The target is thioredoxin domain-containing protein 17 from Neoptera, possibly a single domain of it.

Target sequence: MQCMCCSAAAKDENGESWCPYCVKAEPVIHDALKKAPDNSHFVHVDVGERAYWKDLNCPFRKDPNTHLIFLPTLLRWKQPQRLDGERCSNKDLVEMMFEDED

Starting minibinder sequence: SLSVSEAELEELFKDDPEAFKVFQKMKKSPEVMKRMVKAFNELLAAPENWPEILYKNPLQTKGVDDFELQRVQMFMVHTAERMVAKANQ

Co-folded model of the target and the binder:
């Protein structure tokens, strides 16, 4: 199982993340990864600075493989399942993303 | 078929006080409100198409930052999904 989380890891000049939904989701995703099967793979992608994200021509927004609208986005690699925005802070939904179902 | 007026959409936003606060800022722009009502009615017709619908109906508004806008857009998608699911019961 391969999952990718696209979020803002960059800190502003005050040392704080500019993405409040990403901050809220981080502990939920982290805890869910502890329960994921041993063969699970997780990649964290930093979308960069706020100004970069705010540009509607941002590559993450335009790339058909990610096509991001909201931050954060948790998606399954090569599969249609994804969680967008505040749903990445829902423990049950996030845990389901790391479950391998045939 | 499901559809709503601007007044009905405003009433729906009262279920999320934080989103409602941003909605009130956006309401000051009649052009943004027209696009918002249009987008929501498109979501009611086909909520599974929400990424394209939001992309085609930009709602950027002076005085509303990107995460305030995200809160409003997430509310619109989730509410449309719930209304469609309820209508299909």
């Amino acid at each position: 199982m391969q999952c990718m989380c696209c979020s803002a890891a960059a800190k502003d000049e005050n040392g704080e993340s500019w993405c409040p939904y990403c901050v809220k989701a981080e502990p939920v995703i982290h805890d869910a990864l502890k329960k994921a099967p041993d063969n699970s793979h997780f990649v964290h992608v930093d979308v960069g600075e706020r100004a970069y994200w705010k540009d509607l021509n941002c590559p993450f927004r335009k790339d058909p493989n990610t096509h991001l609208i909201f931050l954060p986005t948790l998606l399954r690699w090569k599969q249609p399942q994804r969680l967008d925005g505040e749903r990445c802070s829902n423990k049950d939904l996030v845990e389901m993303m790391f479950e391998d179902e045939d | 078929s499901l559809s709503v007026s601007e007044a009905e959409l405003e009433e729906l936003f009262k279920d999320d006080p934080e989103a409602f606060k941003v909605f009130q800022k956006m309401k000051k722009s009649p052009e943004v409100m027209k696009r918002m009502v249009k987008a929501f009615n498109e979501l009611l017709a086909a909520p599974e198409n929400w990424p394209e619908i939001l992309y085609k109906n930009p709602l950027q508004t002076k005085g509303v930052d990107d995460f305030e806008l995200q809160r409003v857009q997430m509310f619109m998608v989730h509410t449309a999904e719930r209304m469609v699911a309820k209508a299909n019961q």

Every structure and every shift in binding described here is predicted by computation, not measured.

True or false: with M74->Q, the binder binds less well than the starting design.

Prediction: False; it is expected to bind far better, and becomes the baseline, the best design so far and the one that is changed next. The starting design has no reliable placement on the target. In the candidate, Q74 in binder helix 5 rests against target Y21, F70 and E86 and hydrogen-bonds to the E86 backbone. Methionine has no amide to make that bond, which may help fix the helix in place.

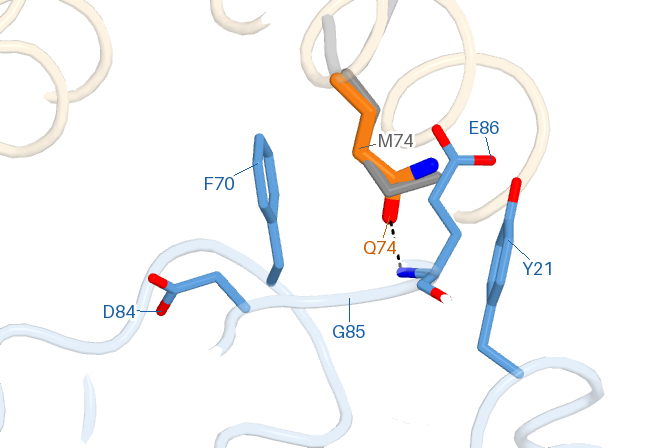
M74->Q, with the old side chain in gray, the new one in orange, and target Y21, F70, D84, G85 and E86 in blue. Only one of the repeated predictions is pictured each time, with dashes for its possible hydrogen bonds; the text follows the consensus of the predictions, so the two can differ.

Statement: P51->Y with H78->Y would impair recognition of the target. True?

Prediction: True; modelled recognition is far worse, and the baseline stays. Binder P51, in helix 4, lies against target H67, while H78, in helix 5, hydrogen-bonds to target E86 and R87. With two bulky tyrosines, no dependable complex emerges, and either could be responsible.

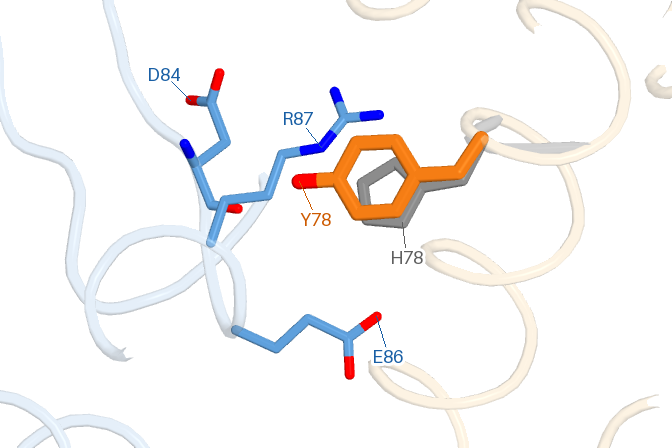
H78->Y, overlaid on the baseline's pose, beside target D84, E86 and R87.

Does P58->D impair binding to the target?

Prediction: Yes, computed binding is greatly impaired, and the change is dropped. P58 sits in a binder loop and only grazes target L56, so contacts do not explain why the candidate's placement becomes uncertain. Proline's rigidity may hold the loop in shape.

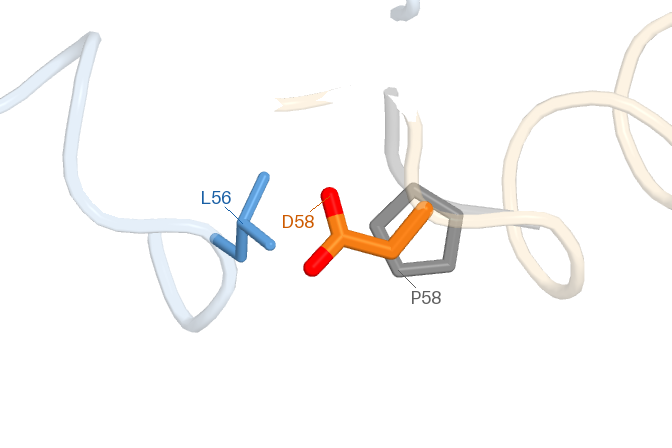
P58->D beside target L56.

Can I order Q70->V without worrying about losing binding?

Prediction: No, binding is expected to drop sharply, so Q70 stays. This glutamine in binder helix 5 fits against target Y21 and F70 and hydrogen-bonds to the backbone of target L71. Valine is shorter and has no polar tip, which plausibly explains why the candidate finds no convincing fit.

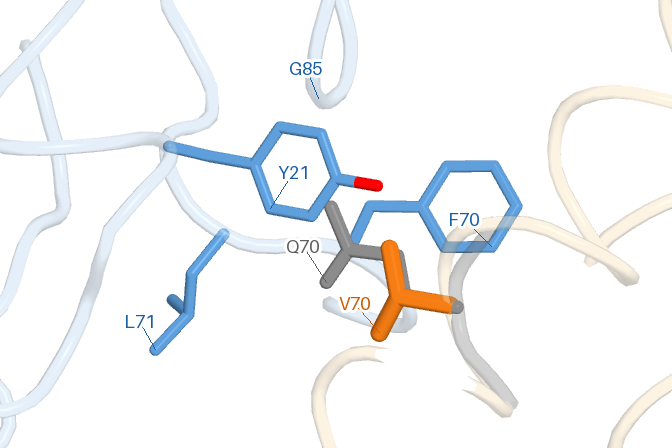
Q70->V, overlaid on the baseline's pose, with target Y21, F70, L71 and G85.

True or false: with E52->D and D66->E, the binder no longer binds as well as the baseline.

Prediction: False; predicted binding improves, and both changes enter the baseline. In binder helix 5, E66 keeps the salt bridge to target R50 and the contact with target K54, and now also lies along R50, probably thanks to its extra methylene. In helix 4, the shorter D52 only brushes target H67, where E52 had rested. This pair alone cannot show which change helps.

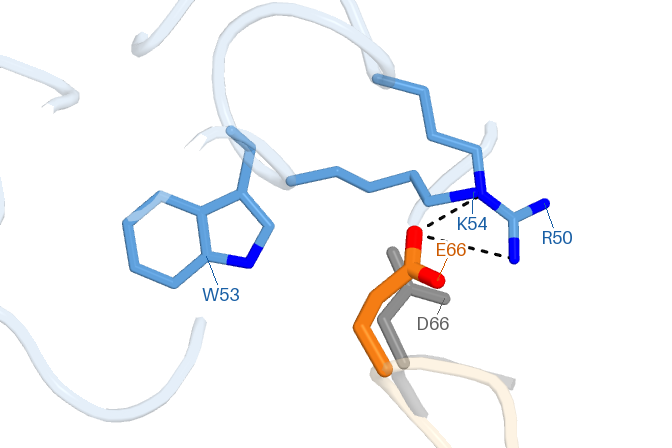
D66->E with target R50, W53 and K54.

Statement: Q73->A with Q74->K would impair recognition. True?

Prediction: True; computed recognition suffers badly, and neither is kept. Both binder glutamines lean on target F70 from helix 5, and in this baseline Q74 hydrogen-bonds to target Y21 as well as the E86 backbone. Alanine offers less surface, and lysine replaces a neutral amide with a charge. Either might explain the uncertain docking.

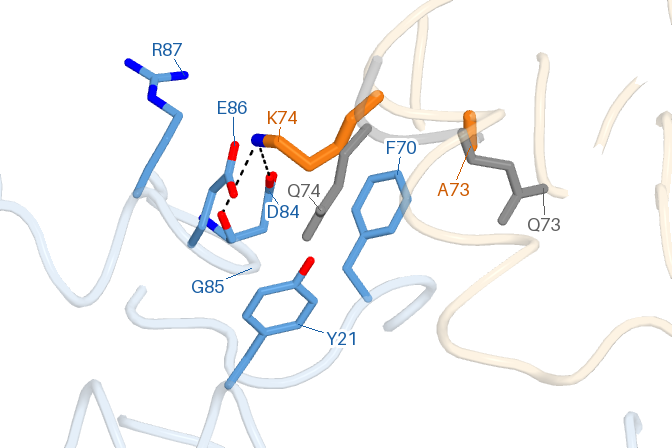
Q74->K and Q73->A near target Y21, F70, D84 and E86.

Does going back with Q74->M impair binding?

Prediction: Yes, modelled binding is much weaker, so Q74 remains. Methionine still contacts target F70 and E86, along with G85, but makes neither of glutamine's hydrogen bonds and leaves target Y21. Binder H78 also loses its hydrogen bond and packing with target E86, suggesting that Q74 helps position the next turn of the helix.

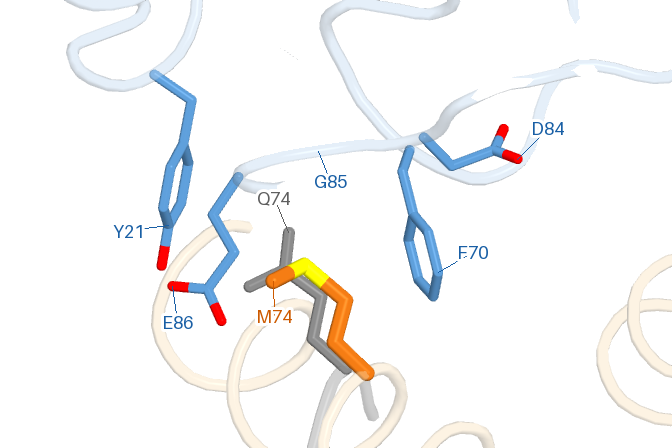
Q74->M with target Y21, F70, G85 and E86.

Can I order W50->N with Q70->V and count on keeping binding?

Prediction: No, a large drop is predicted, and the baseline stands. W50, in binder helix 4, covers target I69, F70 and D84, a patch that asparagine is probably too small to span. The candidate has no trustworthy placement, but Q70->V does that alone, so the cost of W50->N is unknown.

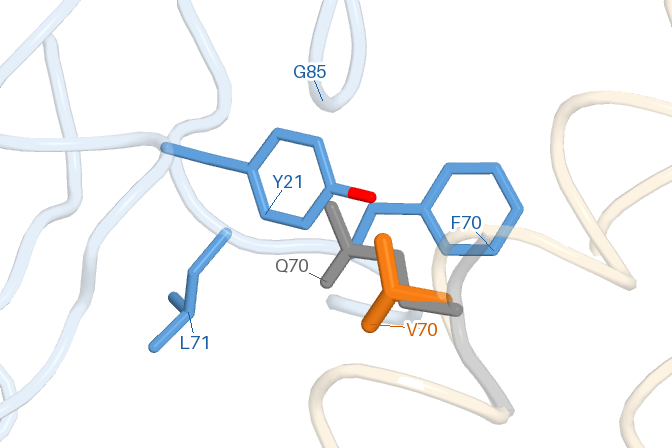
Q70->V, superimposed on the baseline's pose, near target Y21, F70 and L71.

True or false: with E66->D, the binder falls short of the baseline.

Prediction: True; it is expected to bind less well, and E66 stays. Aspartate retains the salt bridge to target R50 and the contact with target K54 but no longer lies along R50. With binder D52 unchanged, this isolates a benefit of glutamate, apparently from reach, since the charge is the same.

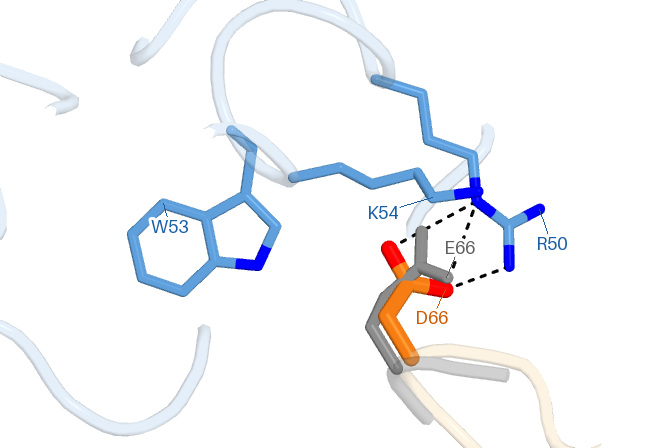
E66->D beside target R50, W53 and K54.

Statement: D65->H with Q70->F would impair recognition. True?

Prediction: True; predicted recognition is far poorer, and both are discarded. The binder gives up the loop acid D65, which forms a salt bridge with target R50, and the Q70 amide, which bonds to the backbone of target L71. Either loss could be why it has no clear position on the target.

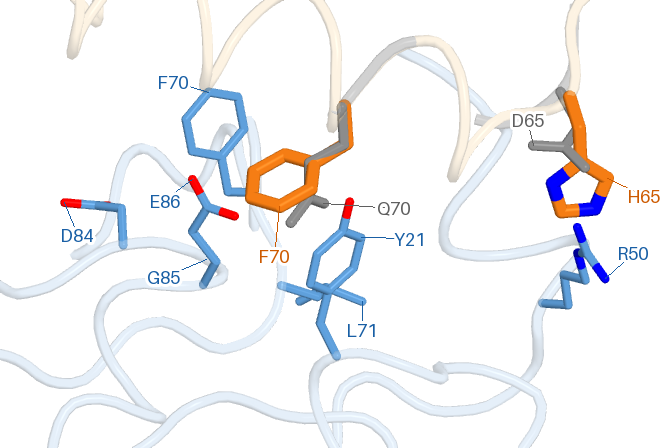
Q70->F and D65->H, overlaid on the baseline's pose, with target Y21, R50, F70 and L71.

Do D52->L and D65->R together impair binding?

Prediction: Yes, computed binding falls steeply, leaving the baseline as it is. Binder D52 only skims target H67, whereas D65 pairs with target R50. Arginine at 65 would face a like charge, a plausible reason that no reliable complex forms, though the leucine may contribute.

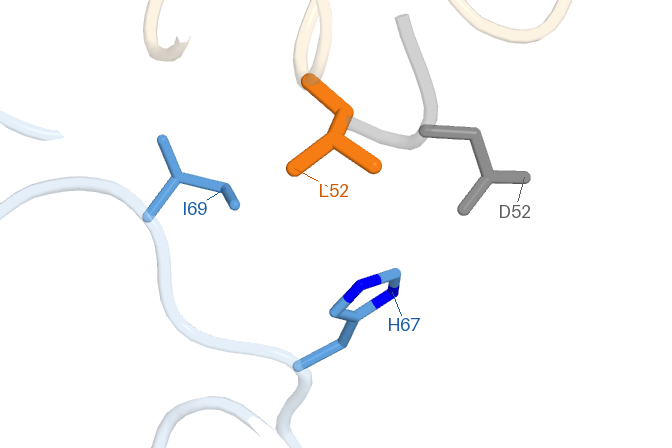
D52->L, overlaid on the baseline's pose, near target H67 and I69.

Can I order W50->R with Q74->W without risking binding?

Prediction: No, binding is expected to be far weaker, and neither is adopted. The binder's new arginine keeps only target I69 from the patch W50 covered, and brings a positive charge close to target R82. Binder W74 contacts target F70, D84, E86 and R87, trading the hydrogen bonds to Y21 and E86 for bonds to D84.

The wider interface shifts too. Binder P51 gains contact with target I69 and binder Y55 with target L56, while binder L54, Q60 and D65 lose target I69, L56 and R50 respectively. New contacts do not appear to make up for the displaced ones.

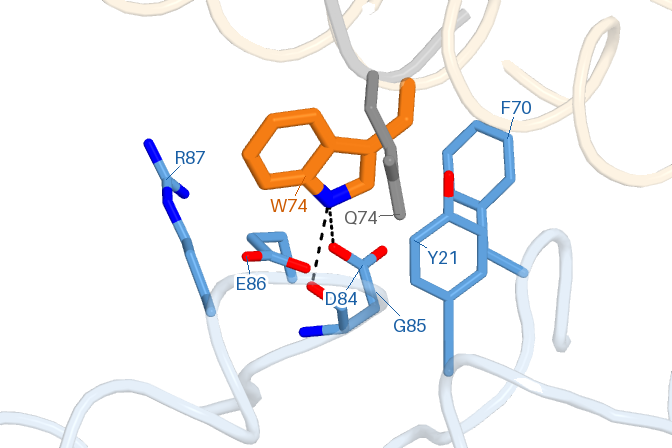
Q74->W among target Y21, F70, D84, E86 and R87.

True or false: with E66->D and Q74->H, the binder no longer matches the baseline.

Prediction: True; modelled binding is far worse, and the candidate is set aside. Shortening binder E66 alone costs packing against target R50, but here the whole placement becomes doubtful. The added damage suggests that histidine's ring cannot reproduce the bonds from binder Q74 to target Y21 and E86.

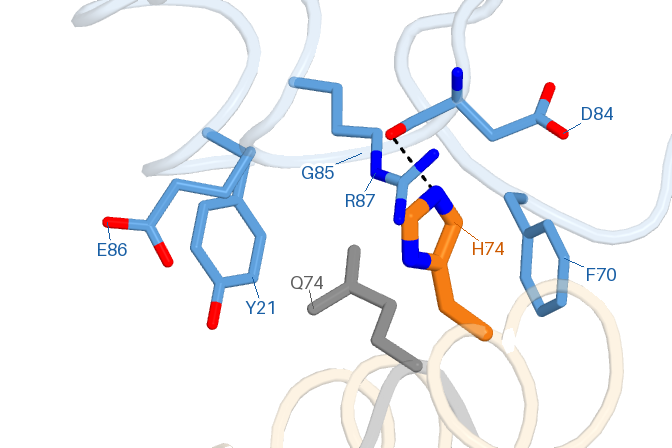
Q74->H near target Y21, F70, D84 and E86.

Statement: P51->M with E81->Y would impair recognition. True?

Prediction: True; a large loss is predicted, so the baseline holds. Binder P51 lightly touches target I69, and E81, in helix 5, forms a salt bridge with target R87. The candidate cannot be placed with confidence, perhaps because it lacks that charge or the proline's constraint on helix 4.

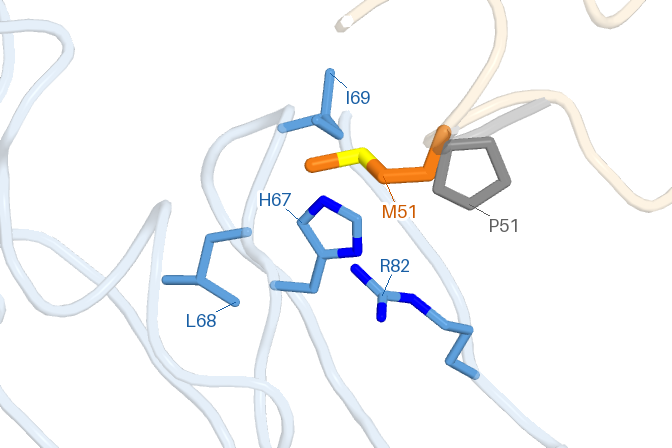
P51->M, overlaid on the baseline's pose, with target H67, L68, I69 and R82.

Do W50->Y and Y55->L together impair binding?

Prediction: No, they improve computed binding, and this candidate becomes the baseline. In binder helix 4, Y50 still covers target I69, F70 and D84 and adds a hydrogen bond to D84, a natural partner for its hydroxyl. Binder position 55 stays peripheral: tyrosine grazes target K62, H67 and I69, and leucine grazes L56, R61, K62 and I69. Binder P51 also settles against target H67. The new bond is an attractive explanation, but neither change is tested alone.

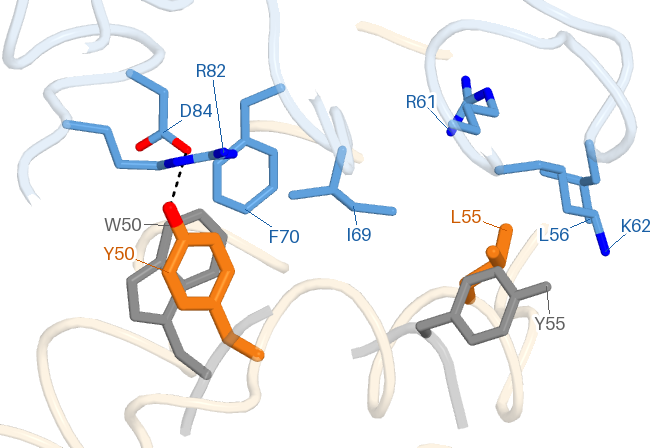
W50->Y and Y55->L with target L56, R61, K62, I69, F70 and D84.

Can I order L54->F with L55->W without worrying about binding?

Prediction: No, binding is predicted to drop, and both leucines stay. L54, in binder helix 4, contacts target I69 and F70, while phenylalanine retains only I69. Binder W55 presses against target K62 and H67, a firmer contact than leucine makes, yet the pair still does worse.

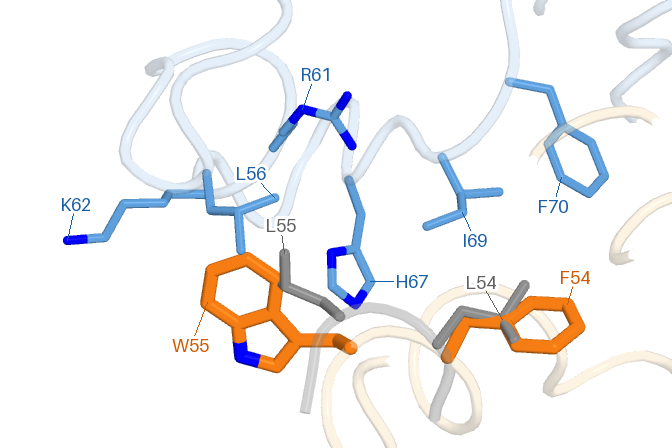
L55->W and L54->F near target K62, H67, I69 and F70.

True or false: with F67->M and Q74->R, the binder binds less well than the baseline.

Prediction: True; it is expected to bind far less well, and neither carries forward. F67, in binder helix 5, spreads over target W18, C19, P20 and Y21, while binder Q74 bonds to the backbone of target E86. No dependable arrangement remains. Methionine lacks the flat ring and arginine may be too long, but their effects cannot be separated.

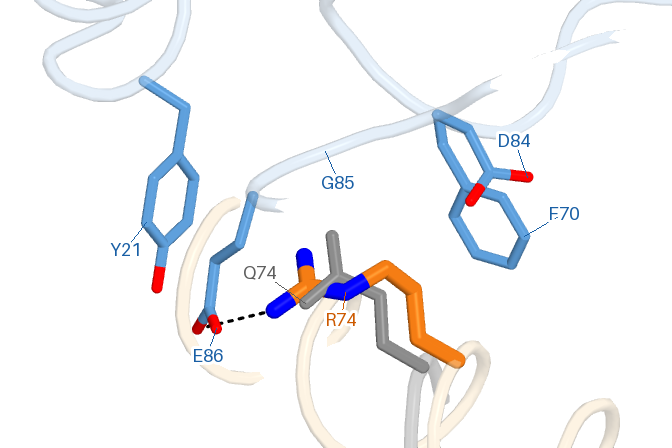
Q74->R beside target Y21, F70, D84 and E86.

Statement: L54->F alone would impair recognition. True?

Prediction: True; modelled recognition is worse, so L54 is retained. Phenylalanine again keeps target I69 and loses target F70, showing that this loss does not require binder W55. Branched leucine seems to fit between those residues better than a larger, rigid ring.

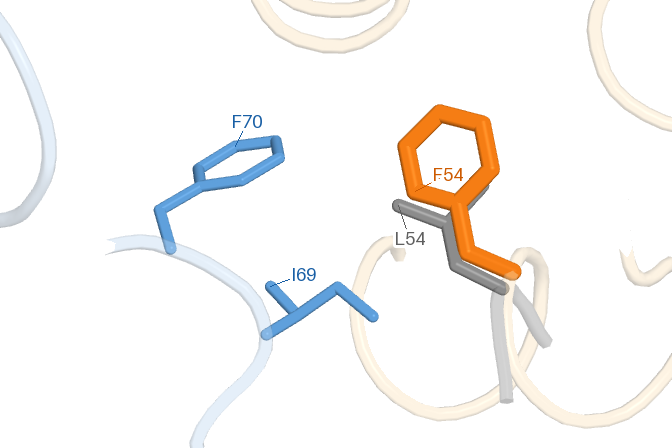
L54->F with target I69 and F70.

Does L55->W with H78->Q impair binding?

Prediction: Yes, predicted binding is severely impaired, and the baseline is unchanged. Here binder W55, like leucine, only brushes target L56, R61, K62 and I69. Binder H78 lies against target E86 and R87 and hydrogen-bonds to R87, whereas Q78 scarcely reaches R87. Binder Q74 also loses its packing against target E86. The contacts point toward position 78, although that change is not isolated.

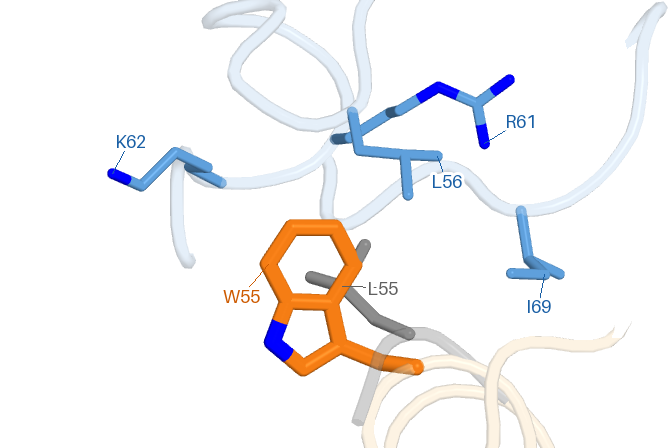
L55->W near target L56, R61, K62 and I69.

The best design overall carries W50->Y, E52->D, Y55->L, D66->E and M74->Q. It is predicted to bind far better than the start, with a confidently modelled interface.

Final sequence: SLSVSEAELEELFKDDPEAFKVFQKMKKSPEVMKRMVKAFNELLAAPENYPDILLKNPLQTKGVDEFELQRVQQFMVHTAERMVAKANQ

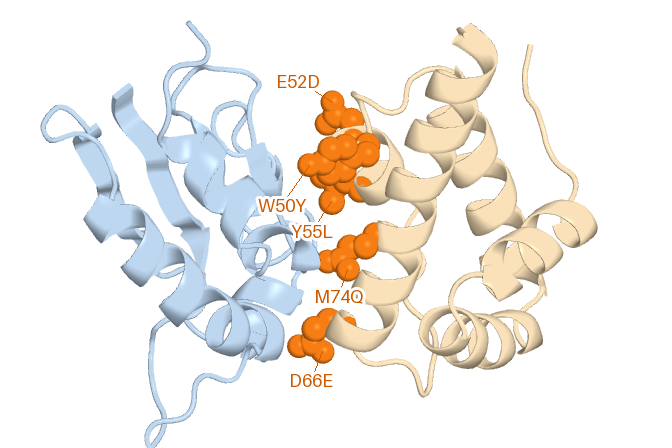
The whole final complex, with the target in pale blue, the binder in pale orange, and side chains that differ from the start as orange spheres.

The predictions favor a binder that surrounds target F70 using helices 4 and 5 and secures that packing with hydrogen bonds to the target's backbone. The clearest preferences, each supported by a single change, are glutamine at binder 70 and 74 for the backbones of target L71 and E86, leucine at binder 54 against target I69 and F70, glutamate at binder 66 along target R50, and proline at binder 58 in the loop.

With less certainty, they favor an aromatic hydrogen-bond donor at binder 50 facing target D84, phenylalanine at binder 67 over target W18 to Y21, histidine at binder 78 against target E86 and R87, and acids at binder 65 and 81 near target R50 and R87. In the final model, binder Q73 and V77 complete the cover of target F70, binder Q60 meets target L56, and binder P51 rests on target H67, to which binder D52 hydrogen-bonds.

The predictions argue against replacing either backbone-binding glutamine, putting phenylalanine at binder 54, shortening binder E66 or exchanging the loop proline for aspartate. They also suggest keeping positive charges away from target R50 and R82, and treating extra bulk with caution wherever it would displace an existing contact.